User: The target is a bacterial STAS domain-containing protein.

Target sequence: METFELKVTDQQGNVAVLEIAGYINNEGGEVIAKEARKLIDAGRHTLLLDLRATRIINSIGISLLLEVLEHTLEVKGTLAFCSLTPSIAKTFQIMGLAQYTRIFPDRVTALTELLPSQ

Starting binder: SVREMEEDMRRALERYLREFREHARTTEDILRIFDEFVRSLERIAEAYGGGEAGLFAILKFLKQFLREINA

In silico complex, binder last:
């Protein structure tokens, strides 16, 4: 049994970072969707999911990430990902997530692009 | 109209779910069928003007396809 963990690790302005570890399936995907909804309701309209510790995602997990995408679009926000393995990145490209989200190589690059310039 | 677009997308969903059940034997088959489904949804959305309504409709039917192939 794989353990799933989600941690909100950085909140700056309207941007929140969620560190994901484990299998993004129906259970993991629901945890992500619940936390994302909470963050969006709190004004965090840009969500960055750091998938450094995620090796496996299934079709229900993808559908739940598409639900998160839908919610971010409703508030004119952005859903982004970083630190994808090549396998996960290919899955995102094929399943259409890459076309509608922003994907970065790592968290530093992502935050540089997602945070307002000051 | 959005209603007509969604009817066309529903027909595409039904066709590609059937193709999945009848022809998806390997990981490559699954990926090919899904790619063709996404492209079909995009063509339908474009035919109805695209835009935000088209994007939300694409997401609706992508979500349903992914849930159905896991059933």

Model: Every structure and binding outcome here is predicted by computation, not measured.

User: Tell me whether the binder edit p.Glu42Gln affects binding.

Model: It doesn't appear to in the prediction. Binder residue 42, in helix 2, trades a hydrogen bond to target Tyr100 for one to target Gln99, while binder Leu66 loses its backbone hydrogen bond to target Ser59. The starting binder remains the working design.

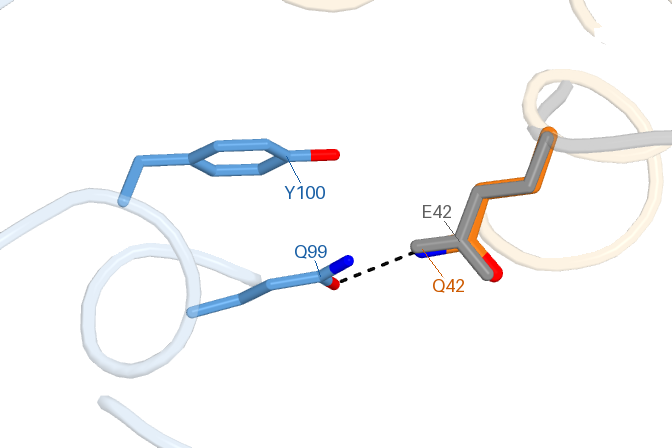
The p.Glu42Gln site, with the old side chain gray, the new one orange, and target Gln99 and Tyr100 blue. These views use one predicted model apiece and draw its polar contacts as dashes; the text goes by what most predictions agree on, which may be fewer bonds.

User: Does p.Glu52Asp with p.Leu62Phe leave binding unchanged?

Model: No, predicted binding goes down. In binder helix 3, Glu52 forms a salt bridge with target Lys76, and Leu62 grazes target Leu66 and Met95. Aspartate may fall short, or phenylalanine may crowd the site, but the variant cannot be placed reliably and neither edit is isolated. Both are dropped.

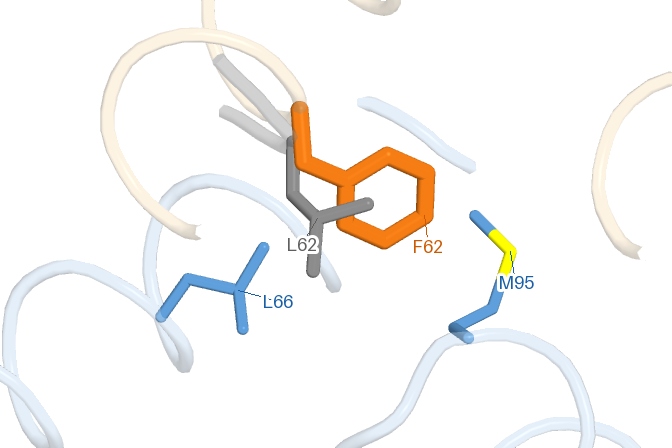
The p.Leu62Phe site beside target Leu66 and Met95.

User: After p.Leu62Val and p.Asn70Lys, does the binder bind more or less avidly?

Model: Less avidly, the prediction suggests. Valine shortens binder residue 62, while lysine replaces a loop asparagine that hydrogen-bonds to target Ser59 and rests against Ile60. Either could be responsible, and the new contacts are uncertain. Neither edit is kept.

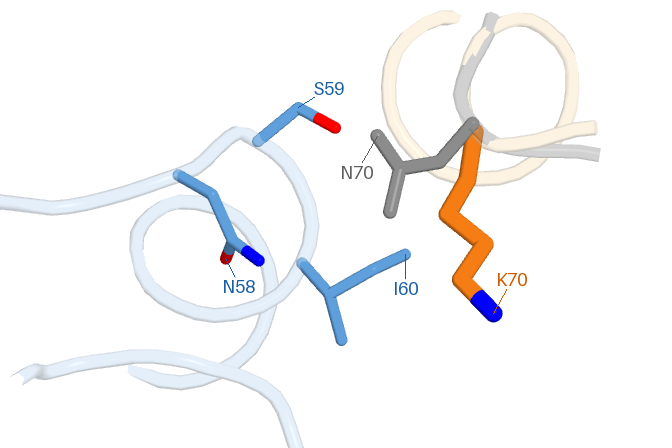
The p.Asn70Lys site with target Asn58, Ser59 and Ile60.

User: Tell me whether p.Lys63His affects binding.

Model: It seems to: modelled binding weakens. Binder Lys63, in helix 3, lies against target Leu66 and Glu67 and forms a salt bridge with Glu70. Histidine is shorter, stiffer and mostly uncharged, so it may span this patch poorly, though no dependable arrangement emerges to confirm that. Lysine stays.

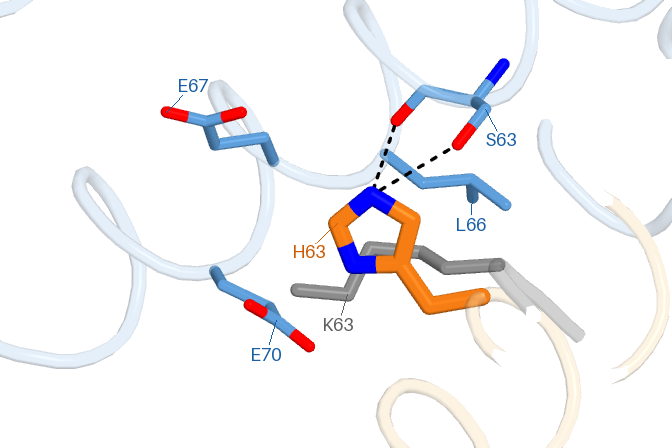
The p.Lys63His site with target Ser63, Leu66, Glu67 and Glu70.

User: Does p.Ala71Val leave binding unchanged?

Model: No, predicted binding goes up sharply. The binder's terminal alanine has no consistent target contact, whereas valine makes a backbone hydrogen bond to target Ser59. Valine's side chain cannot form that bond, so it may help by steadying the tail.

Binder Asn70 loses a hydrogen bond to target Ser59, but binder Glu42 gains one to target Gln99. Binder Lys63 and Arg67 also settle against target Glu70 and Ser63, respectively. This variant becomes the working design.

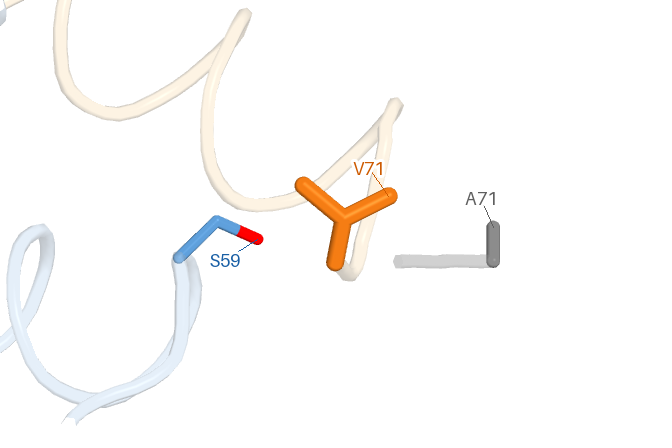
An overlay of the p.Ala71Val site near target Ser59.

User: After p.Glu42Gln on this background, is binding more or less avid?

Model: Apparently neither; computed binding looks unchanged. Both side chains hydrogen-bond to target Gln99, suggesting that the charge is dispensable. Binder Arg67 loses its packing against target Ser63 at no evident cost. The working design keeps glutamate.

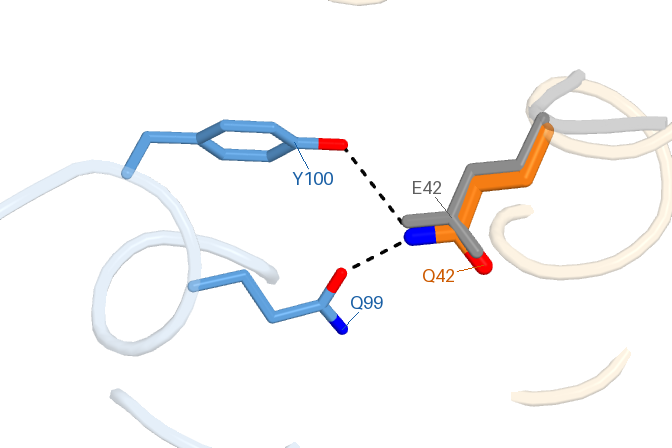
The p.Glu42Gln site beside target Gln99 and Tyr100.

User: Tell me whether p.Phe34Leu with p.Lys63Met affects binding.

Model: It seems to: predicted binding improves. In binder helix 2, leucine preserves phenylalanine's contacts with target Ile94 and Met95. Binder Met63 gives up target Glu70, salt bridge included, but stays against Leu66 and Glu67, adding packing and a backbone hydrogen bond to target Ser63.

Elsewhere, binder Asp35 now meets target Ile94, and binder Glu42 loses its bond to target Gln99. Both new side chains plausibly suit their nonpolar neighbors, but neither can take sole credit. Both enter the working design.

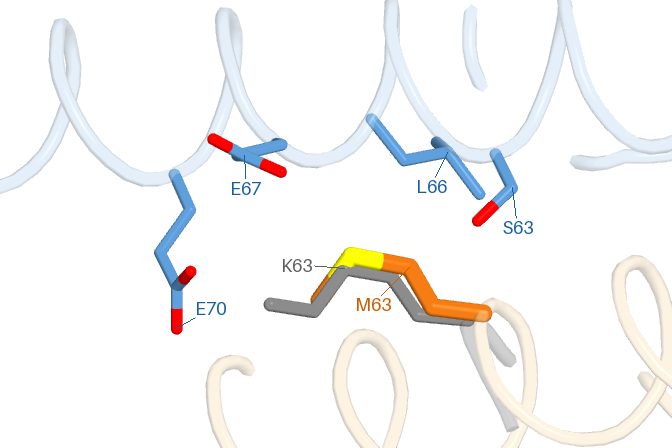
The p.Lys63Met site with target Ser63, Leu66, Glu67 and Glu70.

User: Does p.Met63Arg leave binding unchanged?

Model: Yes, it is predicted to be about the same. Arginine still lies against target Ser63, Leu66 and Glu67, exchanging the backbone hydrogen bond for salt bridges to target Glu67 and Glu70. Taken with histidine's result, this suggests that length and flexibility matter more here than charge. Methionine stays.

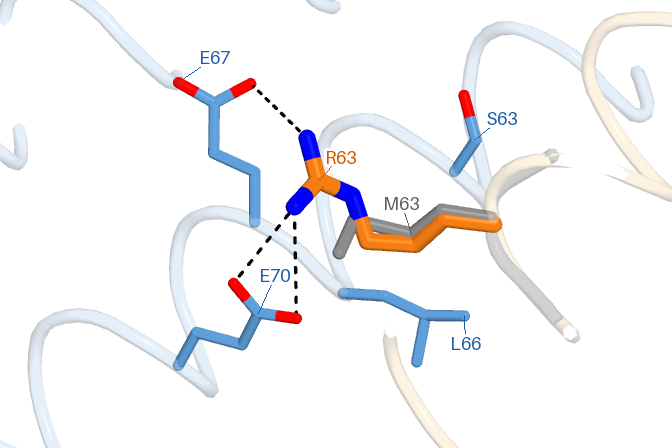
The p.Met63Arg site with target Ser63, Leu66, Glu67 and Glu70.

User: After p.Val71Ile, does the binder bind more or less avidly?

Model: Less avidly, as modelled. The backbone hydrogen bond to target Ser59 survives, while binder Asp35 loses its packing against target Ile94. The tail's own contacts don't explain the decline. Valine is retained.

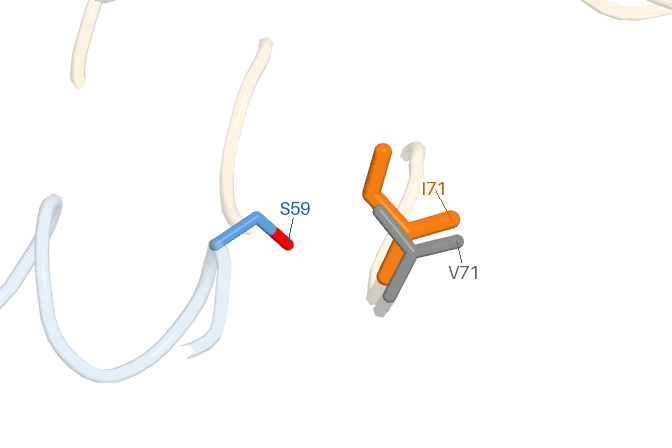
The p.Val71Ile site near target Ser59.

User: Tell me whether p.Leu59Lys affects binding.

Model: It seems to: predicted binding weakens greatly. Binder Leu59, in helix 3, rests against target Glu70, but the lysine variant has no trustworthy placement. Target Leu66, Leu69 and Leu73 are also nearby, so burying a charge may cost more than pairing with the glutamate could repay. The edit is discarded.

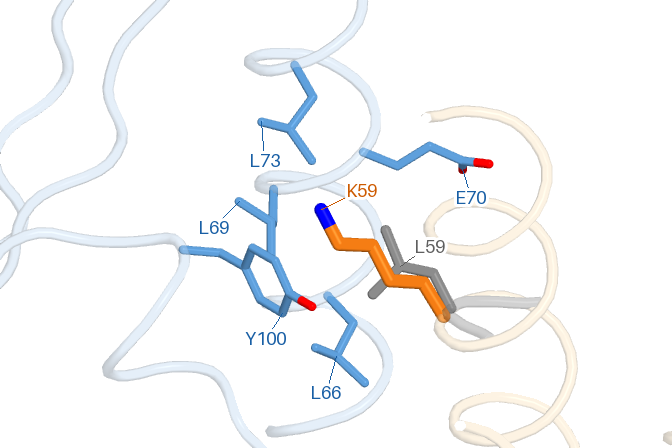
An overlay of the p.Leu59Lys site with target Leu66, Leu69, Glu70, Leu73 and Tyr100.

User: Does p.Asp35Leu leave binding unchanged?

Model: No, computed binding goes down steeply. Both versions of this helix 2 residue contact target Ile94, so the contacts don't explain the loss. Leucine's extra bulk may fit poorly despite its nonpolar partner. It is not carried forward.

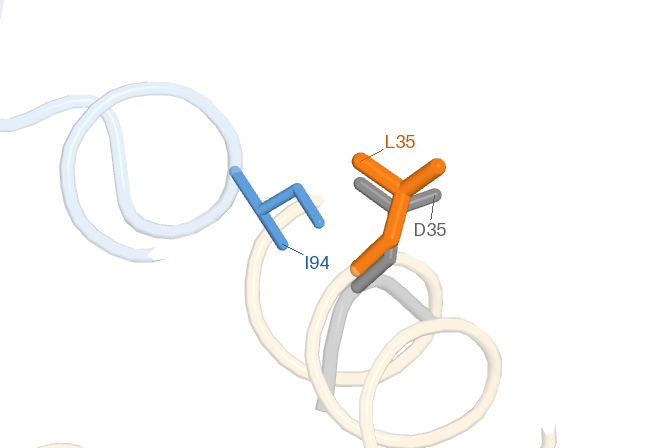
The p.Asp35Leu site beside target Ile94.

User: After p.Leu34Trp, is binding more or less avid?

Model: Far less avid, according to the prediction. Tryptophan stays against target Met95 and hydrogen-bonds to its backbone, but loses Ile94. Binder Met63 also loses its packing with target Ser63, and binder Asn70 its backbone hydrogen bond to target Ser59. The large ring may disturb how the binder sits. Leucine stays.

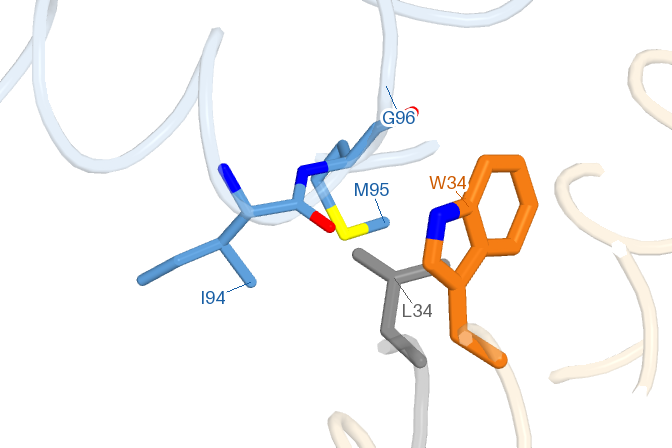
The p.Leu34Trp site with target Ile94, Met95 and Gly96.

User: Tell me whether p.Leu59Arg affects binding.

Model: It seems to: modelled binding weakens severely. Where leucine sits against target Glu70, arginine's contacts cannot be assigned with confidence. As with lysine, the likely problem is a long, charged side chain in largely nonpolar surroundings. The working design is unaltered.

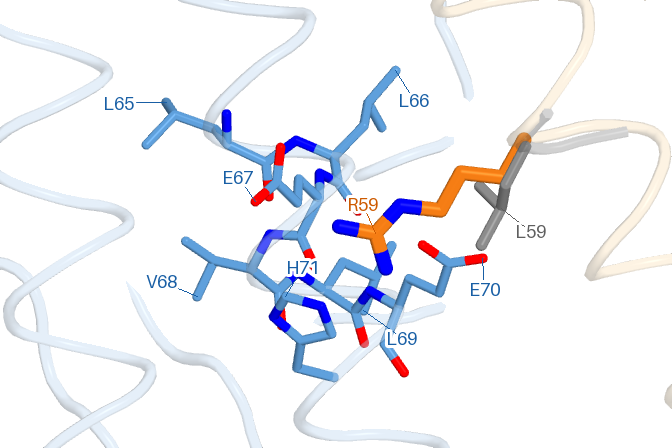
An overlay of the p.Leu59Arg site with target residues Leu65 through His71.

User: Does p.Asp35Gly leave binding unchanged?

Model: No, predicted binding goes up. Glycine only brushes target Ile94, where aspartate presses against it, and binder Leu34 loses its packing there too. Lost contacts don't explain a gain, but given leucine's result at position 35, less bulk may let the surfaces fit more comfortably. Glycine joins the working design.

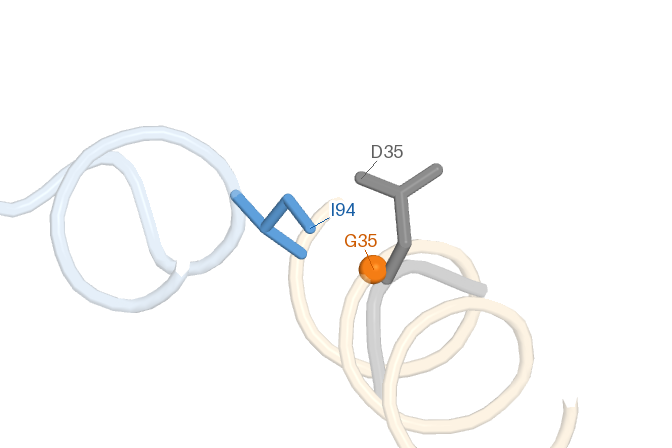
The p.Asp35Gly site beside target Ile94.

User: After p.Arg67Glu, does the binder bind more or less avidly?

Model: Much less avidly, the prediction indicates. Binder Arg67, in helix 3, only skims target Ile60 and Ser63, and glutamate actually gains a hydrogen bond to that serine. Repulsion from the target's acidic Glu67 and Glu70 may outweigh the new bond. Arginine stays.

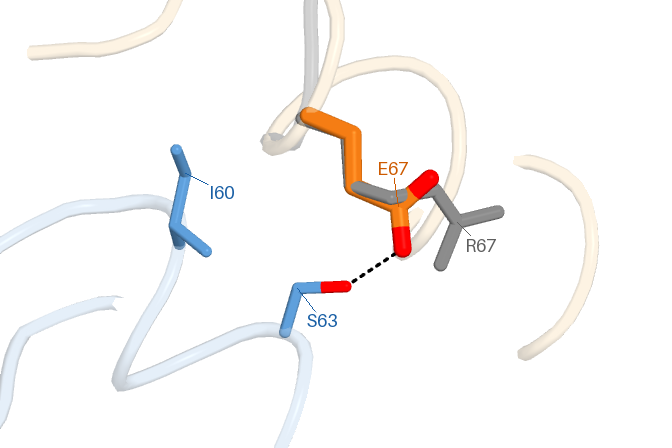
The p.Arg67Glu site with target Ile60 and Ser63.

User: Tell me whether p.Ile58Val affects binding.

Model: It doesn't appear to in the model. Neither side chain at this helix 3 position makes lasting contact with the target, which probably explains why trimming it matters little. The working design keeps isoleucine.

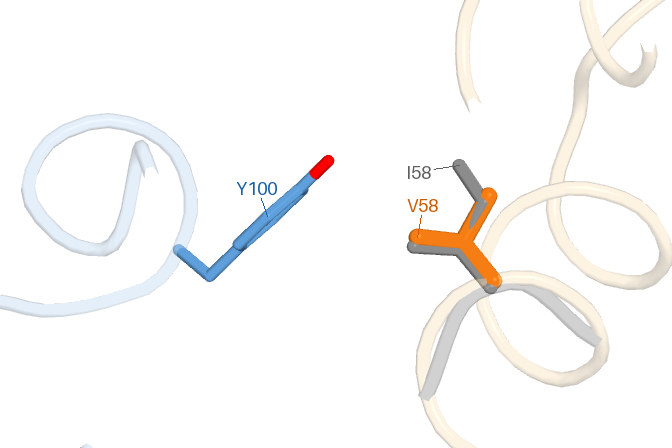
The p.Ile58Val site with target Tyr100.

User: Does p.Gly35Phe with p.Glu42Leu leave binding unchanged?

Model: No, predicted binding goes down substantially. Binder Gly35 lightly touches target Ile94, as binder Glu42 does target Gln99 and Tyr100, but neither replacement holds a target contact. The binder shifts, and its Glu52 loses the salt bridge to target Lys76. Crowding at position 35 would fit the earlier variants, although the two effects cannot be separated. Both edits are dropped.

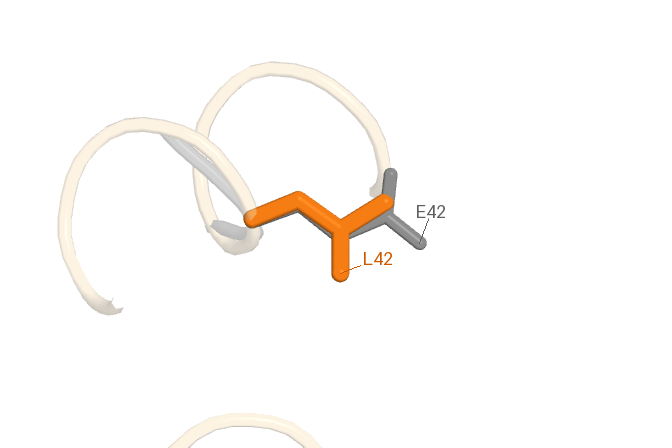
An overlay of the p.Glu42Leu site, with no target residue close enough to draw.

User: Which design ranks highest overall?

Model: The working design carrying p.Phe34Leu, p.Asp35Gly, p.Lys63Met and p.Ala71Val. It is predicted to bind far better than the starting binder, with a confidently modelled interface.

Its sequence: SVREMEEDMRRALERYLREFREHARTTEDILRILGEFVRSLERIAEAYGGGEAGLFAILKFLMQFLREINV

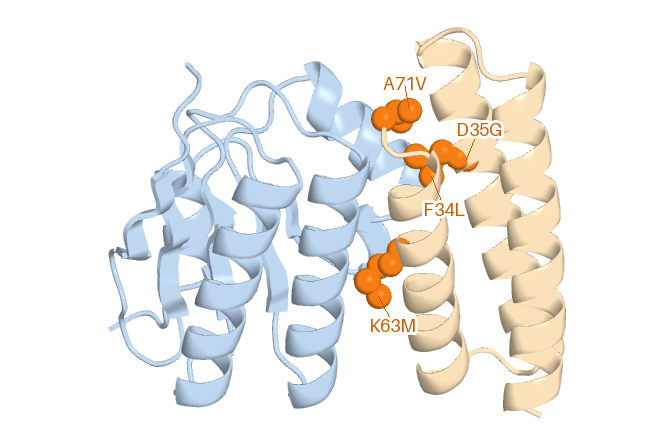
The whole final complex, with the target pale blue, the binder pale orange, and side chains that differ from the start as orange spheres.

User: What does this target want from a binder?

Model: The predictions favor a largely nonpolar face on binder helix 3. Its Leu55, Phe56, Leu59, Leu62, Met63 and Leu66 cover the target helix running from Ser59 to Glu74, while binder Glu52 pairs with target Lys76. From binder helix 2, Leu31, Leu34 and Val38 cover target Thr91, Ile94 and Met95. Binder Leu66, Asn70 and Val71 all make backbone hydrogen bonds to target Ser59.

Among the binder positions varied, the predictions favor valine at 71, leucine at 59, glycine at 35, a moderately sized nonpolar residue at 34, and a long, flexible one such as methionine or arginine at 63. They disfavor positive charge at 59, negative charge at 67, histidine at 63, isoleucine at 71, tryptophan at 34 and added bulk at 35.